The starting design is a 73-residue minibinder that lays two helices against its target, a dienelactone hydrolase domain-containing protein from Dikarya. All structures and binding effects described here are inferred by computation rather than observed.

Target sequence: MASSPPGACCVQTNFHEGTPLGTHKEIFGLDTYTVGESSKVIVILTDIYGHKYNNVLLVADAISKEGYKVLIPDILKGDPIVSFDELQAWLPKHTPEITAPIVNGFLKKVKEELKPTFLGSIGYCYGAKYVIQNLSSSGFLDAGAVAHPSFVSIEEVKEIKRPLIISAAETDSIFPPELRHQTEDELAKLNGVRYQVDLFSGVTHGFAVRGDINNPIVKYAKEKALLDQLTFFDSVQVLKSNL

Starting design: NKSNEEIKREIAYLEELYEFLEKKSKETLKMIDAETDEEIKRLLEERFGRLFVAMFNTVSEIERLERILRERQ

Folding the sequences together gives this model.
């Protein structure tokens, strides 16, 4: 197992032990972790550590036990971050112009080929931007969930047309209180869009996927955020079926 | 609509900004690594997070502007 790269807390990772239940295989042109069998599909859009990092695979396994098919596509094109000395060279290779078409193409194929009865997405950090983009009228998602989101613009929030849950960390220099409050204000202006914003005290950026789970406050927040995200997705599906 | 020359000037400015942000982010990481006071380290980590966001936004805008120029050819 690769060790965590050194760096600031906003990009630091804590490895989670466990044996993934699923497999990696090529799906719609991308190396993709897949676990679970269901007509209800959740696509995980990862942070900068990518789709082979054990932590996110264990999250997918937990989701699959709740009755979902889970897909984690390689949105980083085989190029996850390995050192923060590389960060400056890494960012130009992973801009929205590069990543958005990869995400959009994959989600389109999921919708067209798998024809799920529900297509949701959970985005962590880096991946959150593309969840939010896909909640617009031109996007492919029925509902979205993001945790400690990175790089989301207020302009993207204004375009949201489908339900969103945000799981936020109290301490987050990438999604700081100022931006969180602006996001809440813009969500409140959206006509007919369901949303939920949860704030977890005592945790930092990355808590939902790469926090130190030996700390019981972090472990609680990680588990509760996932439970709330899945409960939100279930609620969206119940309301849709009653119409 | 901005002219091609206005766009090229913006790109040049943003490239200089990206180099500055790169320099500051590396300096900040070194300061975090050397810092033993937890309050000061926390402030430095906040600075790094803001630099990280600024770098992403800067390089993303450069790429967007370069696409506009390519599409006008």
């Amino acid at each position: 197992m690769a060790s965590s790269p050194p760096g600031a807390c906003c990009v630091q990772t804590n490895f989670h032990e466990g044996t993934p239940l699923g497999t990696h295989k090529e799906i719609f042109g991308l190396d993709t972790y897949t676990v679970g069998e269901s007509s209800k599909v959740i696509v995980i859009l990862t942070d900068i550590y990518g789709h082979k990092y054990n932590n996110v695979l264990l999250v997918a396994d937990a989701i699959s036990k709740e009755g979902y098919k889970v897909l984690i596509p390689d949105i980083l094109k085989g190029d996850p971050i390995v050192s923060f000395d590389e960060l400056q060279a890494w960012l130009p290779k992973h801009t929205p112009e590069i990543t958005a078409p990869i995400v959009n193409g994959f989600l389109k194929k999921v919708k067209e080929e798998l024809k799920p009865t529900f297509l949701g997405s959970i985005g962590y950090c880096y991946g959150a931007k593309y969840v939010i983009q896909n909640l617009s009228s031109s996007g492919f998602l029925d509902a979205g969930a993001v945790a400690h989101p990175s790089f989301v613009s207020i302009e993207e929030v204004k375009e949201i047309k489908r339900p969103l849950i945000i799981s936020a960390a109290e301490t987050d220099s990438i999604f700081p209180p100022e931006l969180r409050h602006q996001t809440e204000d813009e969500l409140a202006k959206l006509n007919g869009v369901r949303y939920q914003v949860d704030l977890f005290s005592g945790v930092t950026h990355g808590f939902a996927v790469r926090g130190d789970i030996n700390n019981p406050i972090v472990k609680y927040a990680k588990e509760k955020a996932l439970l709330d995200q899945l409960t939100f997705f279930d609620s969206v599906q119940v309301l849709k079926s009653n119409l | 609509n901005k002219s091609n020359e206005e766009i090229k000037r913006e790109i040049a400015y943003l490239e200089e900004l990206y180099e500055f942000l790169e320099k500051k982010s590396k300096e900040t990481l070194k300061m975090i690594d050397a810092e033993t006071d937890e309050e000061i380290k926390r402030l430095l980590e906040e600075r790094f997070g803001r630099l990280f966001v600024a770098m992403f936004n800067t390089v993303s805008e450069i790429e967007r502007l370069e696409r506009i120029l390519r599409e006008r050819q």

Helix 2 supplies most of the interface. Its Phe48, Phe52, Val53, Met55, Phe56 and Val59 cover a largely nonpolar target surface that includes Val11, Leu87, Leu91, Pro96, Phe151 and Ile174. Near the end of that helix, Arg67 forms a salt bridge with target Glu97. Helix 1 meets the target mainly at Gln88, whose backbone makes a hydrogen bond with binder Tyr18.

## Step 1: L29M

Predicted affinity following L29M turns out essentially unchanged. Leu29, on binder helix 1, only grazes target Ala8 and Phe84, whereas the longer methionine rests against target Gly7 and Phe84. Binder Asp33 gains a hydrogen bond to the Gly7 backbone, but binder Glu46 loses contact with target Ser173. These changes may offset one another, and the starting sequence remains the working design.

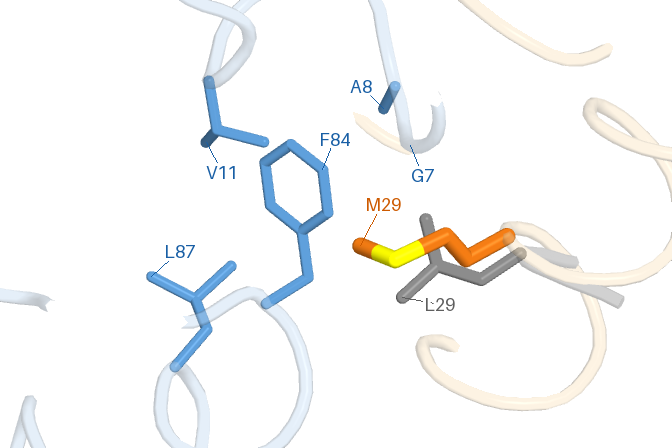
L29M, with the old side chain in gray, the new one in orange, and target residues including Gly7, Ala8 and Phe84 in blue. The close-ups each come from a single predicted structure, whose polar contacts are dashed; the description keeps to bonds found in a majority of the models.

## Step 2: R50N

With R50N, the modelled association with the target seems to deteriorate. Arg50, on binder helix 2, lies just within reach of target Ser173 and Glu178, and asparagine keeps only the faint contact with Ser173. Little packing is at stake, so the cost may come from removing a positive charge near the acidic Glu178. Arg50 stays.

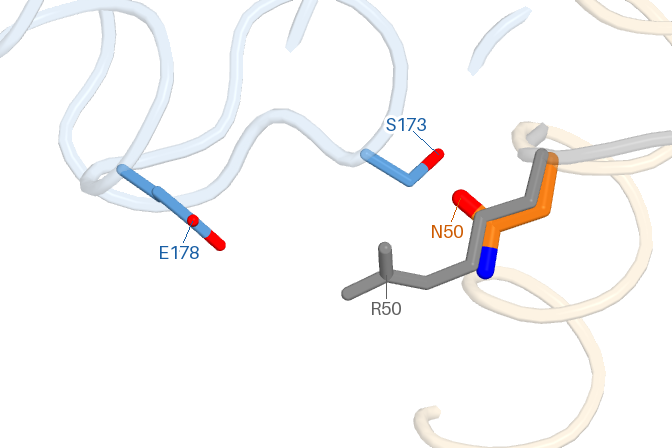
R50N beside target Ser173 and Glu178.

## Step 3: E45W

As long as E45W is included, the binder is expected to underperform the working design by a wide margin. Glu45, on binder helix 2, lies against target Ala8 and Cys9. The variant yields no reliable bound structure, so its contacts cannot be read. The bulky indole may be hard to fit beside this target loop, and the mutation is dropped.

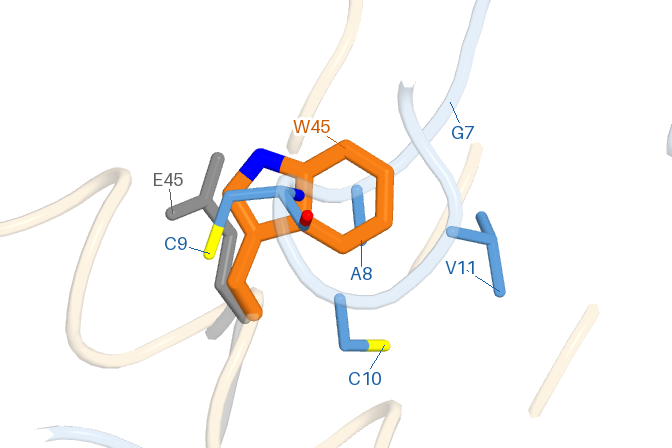
E45W laid onto the earlier design's pose, with target residues Gly7 through Val11.

## Step 4: F52N

For F52N, the computed verdict is a large loss. Binder Phe52 sits in the middle of helix 2, touching target Val11, Leu87, Leu91, Phe151 and Ile174. With asparagine, the binder's placement becomes uncertain. A small polar amide probably can neither fill this hydrophobic space nor repay the cost of shedding its water. Phe52 is retained.

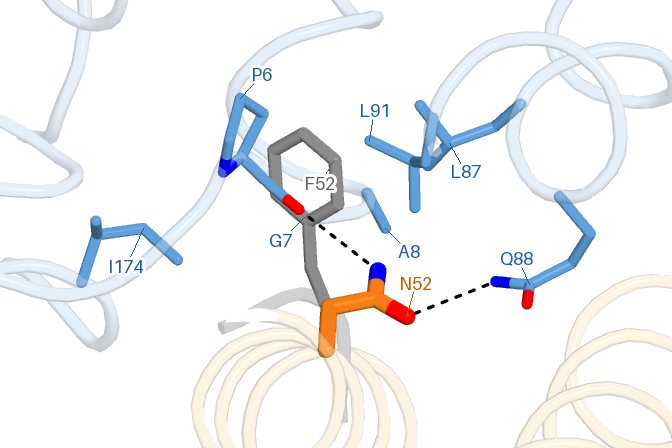
F52N with target residues including Leu87, Leu91 and Ile174.

## Step 5: F56M

Modelling F56M against the target places it far below the working design. One turn beyond Phe52, binder Phe56 nestles among target Leu91, Pro96 and Phe151. Methionine is also hydrophobic, yet it gives no dependable binding arrangement. This suggests that a flexible chain cannot stand in for the broad, rigid ring, which is kept.

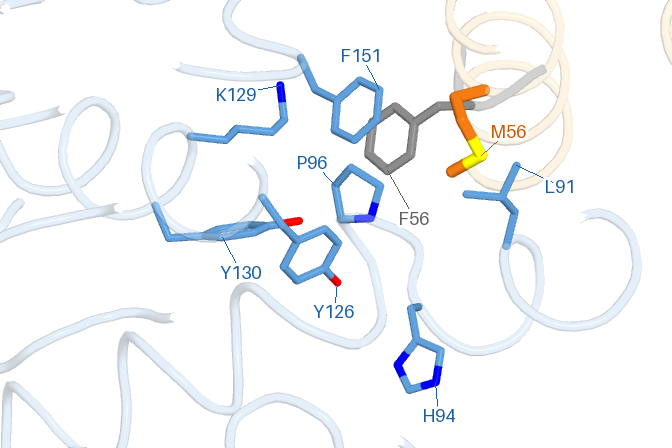
F56M superimposed on the earlier design's pose, near target Leu91, Pro96, Tyr126 and Phe151.

## Step 6: V53L

Predicted affinity following V53L turns out lower. Val53, on binder helix 2, touches target Phe151 and Ile174, while leucine makes no consistent contact with the target despite its extra carbon. Leucine branches farther from the backbone, and that shape may suit the space less well. The working design keeps valine.

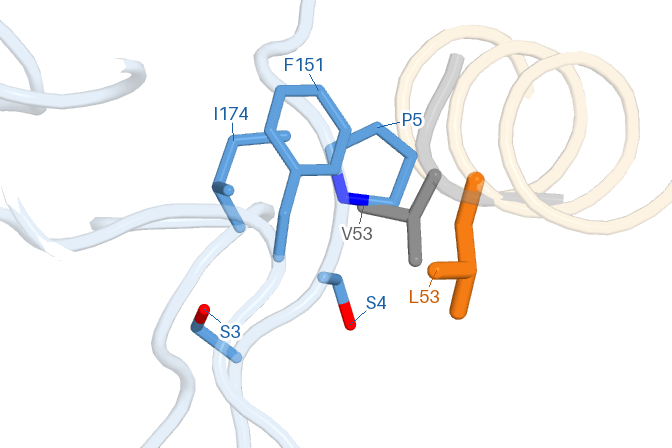
V53L with target residues including Phe151 and Ile174.

## Step 7: F56R

With F56R, the computed association seems to deteriorate sharply. The binder gives up the ring that meets target Leu91, Pro96 and Phe151, and no trustworthy complex emerges. Burying a charge among those residues is probably costly, although the methionine result suggests that losing the ring is damaging in itself. Arginine is set aside.

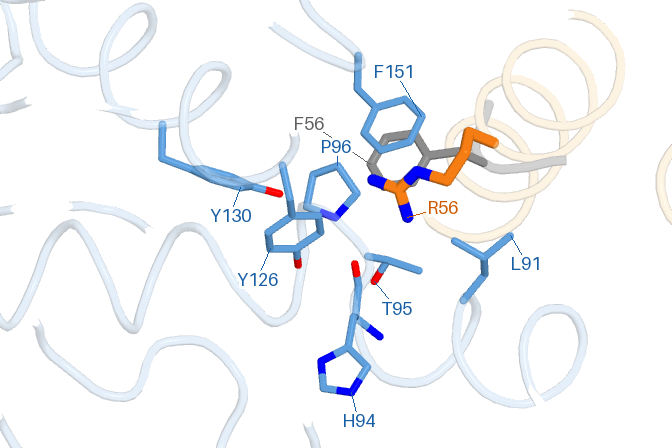
F56R overlaid on the earlier design's pose, near target Leu91, His94, Pro96 and Phe151.

## Step 8: V53I

A binder carrying V53I is predicted to underperform the working design. Isoleucine preserves valine's contact with target Ile174 but not with Phe151. Binder Glu46 also parts from target Ser173, and binder Glu63 loses its hydrogen bond to target Thr95. Because isoleucine branches at the same carbon as valine, added bulk is a likelier explanation than branching for both results at this position. Val53 stays.

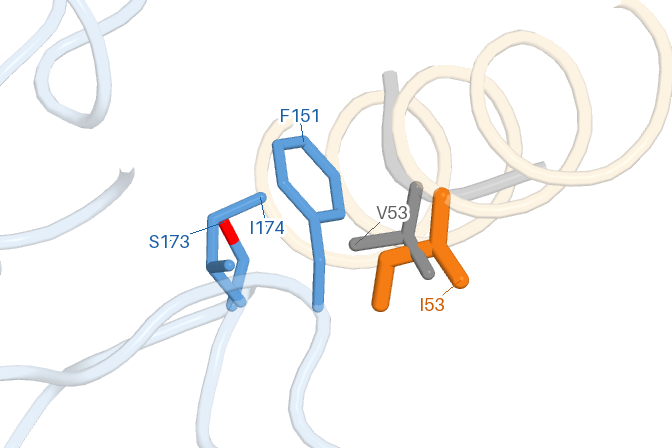
V53I beside target Phe151, Ser173 and Ile174.

## Step 9: F56L

The predicted verdict on F56L is a heavy loss. Leucine offers target Leu91, Pro96 and Phe151 a smaller, nonplanar surface in place of the binder's ring, and the bound orientation is left in doubt. Taken with methionine and arginine, it suggests that this site depends on the size and flat shape of phenylalanine, which is retained.

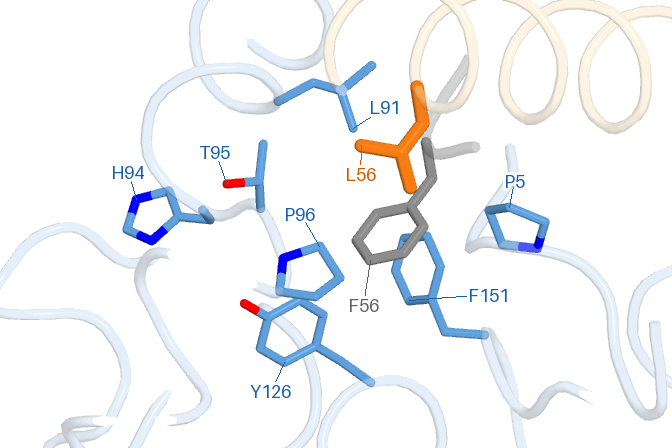
F56L with target residues including Leu91, Pro96, Tyr126 and Phe151.

## Step 10: V59N

Evaluation of V59N puts its predicted binding far below that of the working design. Val59, on binder helix 2, fits against target Leu91, Pro92 and Thr95, whereas the asparagine variant cannot be positioned with any certainty. The two side chains are similar in size, so asparagine's polarity, and perhaps its weak preference for helices, may be responsible. The mutation is not kept.

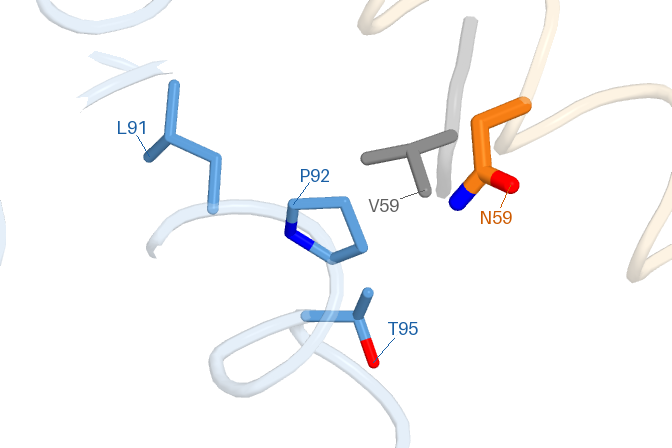
V59N beside target Leu91, Pro92 and Thr95.

## Step 11: S60T

Computed affinity following S60T turns out about the same. Ser60, on binder helix 2, leans on target Pro96, and threonine does likewise. The added methyl group appears to be tolerated without finding a new partner, so the working design continues with serine.

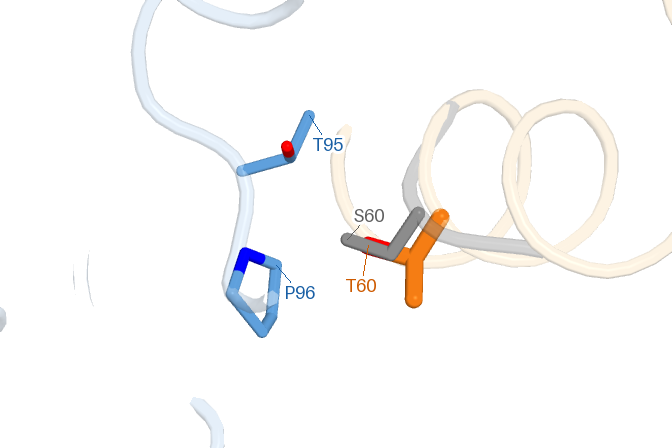
S60T beside target Thr95 and Pro96.

## Step 12: V59F

With V59F, the binder's predicted hold on the target seems to weaken. Phenylalanine still meets target Pro92 and Thr95 but loses the contact that valine makes with Leu91. The penalty is milder than for asparagine, consistent with a site that prefers a nonpolar side chain and fits a compact one best. Val59 remains.

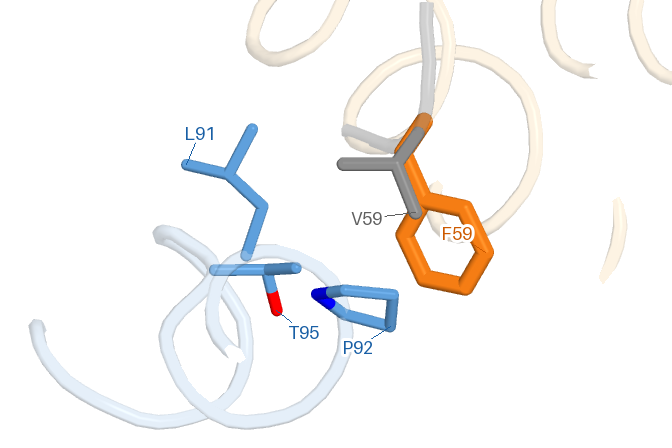
V59F with target Leu91, Pro92 and Thr95.

## Step 13: D33R

As long as D33R is included, the binder is expected to outbind the working design. Asp33, on binder helix 1, has no lasting target contact, whereas arginine forms a salt bridge with target Asp85. Replacing a short acid with a long, positive side chain near this carboxylate plausibly explains the gain.

Packing shifts elsewhere too. Binder Leu29 now meets target Asp85, binder Glu46 gains a backbone hydrogen bond with target Ser173, and binder Phe52 exchanges target Val11 for Ile48. Binder Ile32 and Phe48 both lose contact with target Ala8. D33R enters the working design.

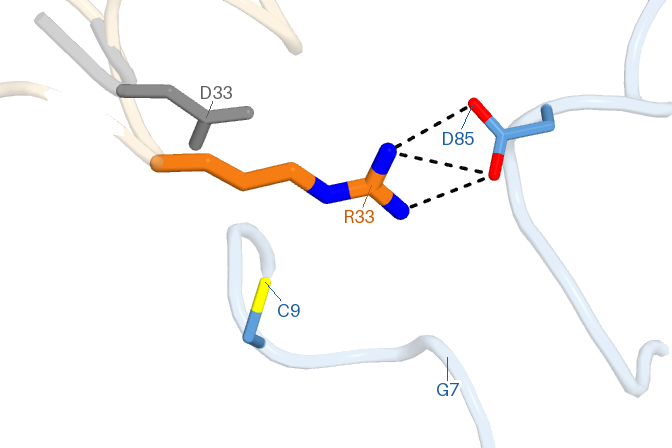
D33R with target Gly7, Cys9 and Asp85.

## Step 14: E63A

For E63A, the computed verdict is a gain. Glu63, on binder helix 2, makes a hydrogen bond with target Thr95 but also holds its negative charge close to target Glu97. Alanine gives up both the bond and the charge while still touching Thr95. Relief of repulsion apparently outweighs the lost hydrogen bond, which shows why a polar contact must be judged along with its surroundings. E63A is carried forward with D33R.

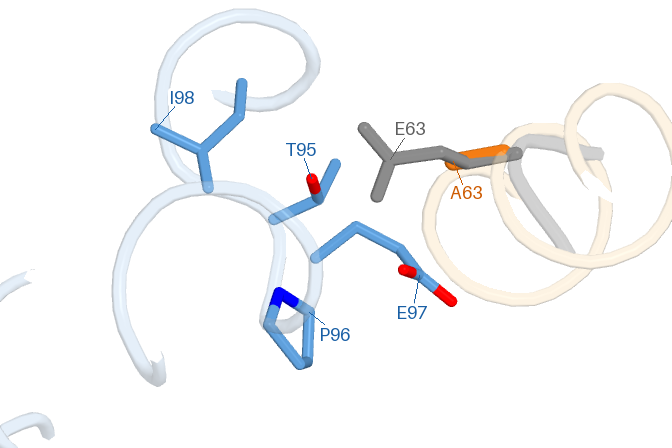
E63A beside target Thr95, Pro96, Glu97 and Ile98.

## Step 15: L43E

Modelling L43E against the target places it roughly level with the working design. At this position on binder helix 2, neither leucine nor glutamate maintains a target contact, which probably explains why so different a side chain matters so little. Binder Arg42 loses a contact with target Gly7 at no evident cost. Leu43 is retained.

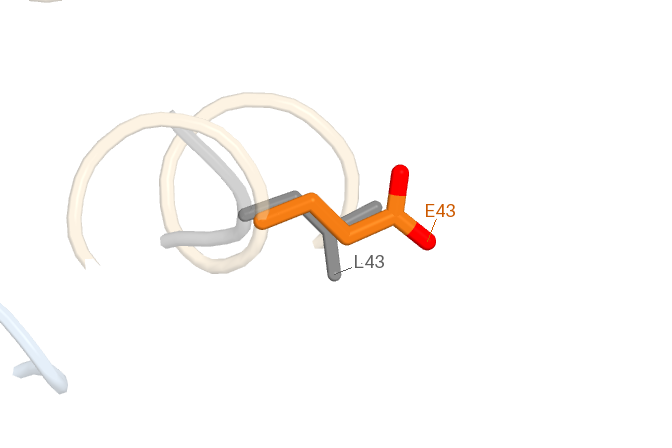
L43E, with no target residue close enough to be drawn.

## Step 16: E22G

Predicted affinity following E22G turns out higher. Glu22, on binder helix 1, rests against target Gln88, which glycine scarcely reaches. Binder Glu19 and Lys26 now form hydrogen bonds with Gln88, and binder Tyr18 settles against target Pro92. Meanwhile, binder Arg42 loses contact with target Gly7, as does binder Phe56 with target Leu91.

Glycine usually destabilizes a helix, but here removing the side chain may give its neighbors room to engage Gln88. E22G joins the working design.

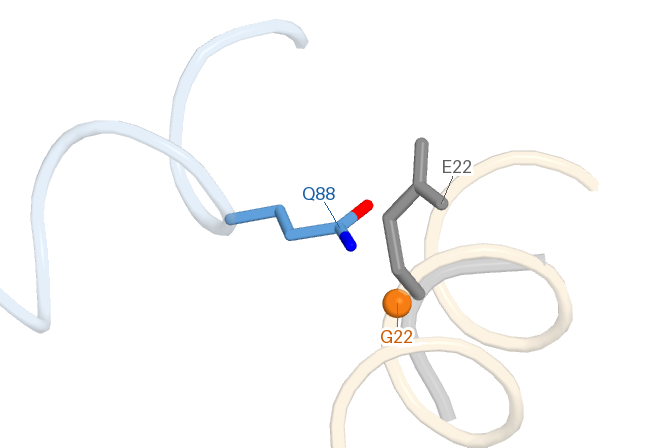
E22G beside target Gln88.

## The final design and its interface

The best design of the series combines E22G, D33R and E63A. It is predicted to bind far better than the starting design, and its interface is modelled with confidence.

Final sequence: NKSNEEIKREIAYLEELYEFLGKKSKETLKMIRAETDEEIKRLLEERFGRLFVAMFNTVSEIARLERILRERQ

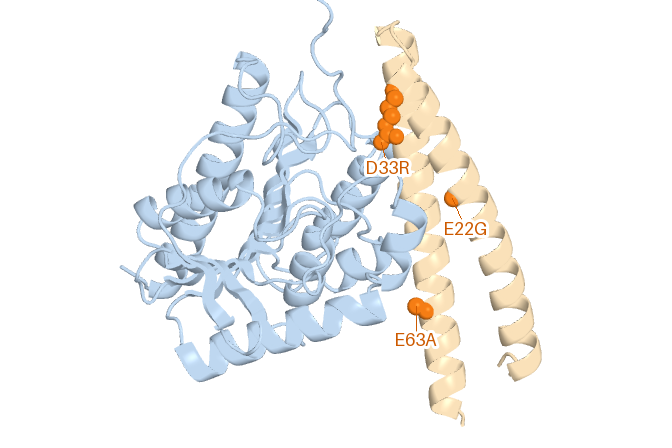
The final complex, with the target in pale blue, the binder in pale orange, and the changes E22G, D33R and E63A as orange spheres.

For this target, the predictions favor a closely fitted hydrophobic face on binder helix 2. Phe52 spans target Ile48, Leu87, Leu91, Phe151 and Ile174, while Phe56 sets its ring against target Pro96 and Phe151. Compact valines suit binder positions 53 and 59. Binder Phe48 and Met55 complete this face, although no mutation tests them.

Around that core, the predictions favor complementary charge and room for hydrogen bonds. Arginine suits binder position 33, opposite target Asp85, and position 50, near target Glu178. A small neutral residue suits binder position 63 beside target Glu97, which pairs with binder Arg67. Glycine is favored at binder position 22, where the neighboring Glu19 and Lys26 bond to target Gln88.

The binder changes to avoid, by the same predictions, are a polar amide at 52 or 59, loss of the aromatic ring at 56, extra bulk at 53 or 59, and tryptophan in place of Glu45.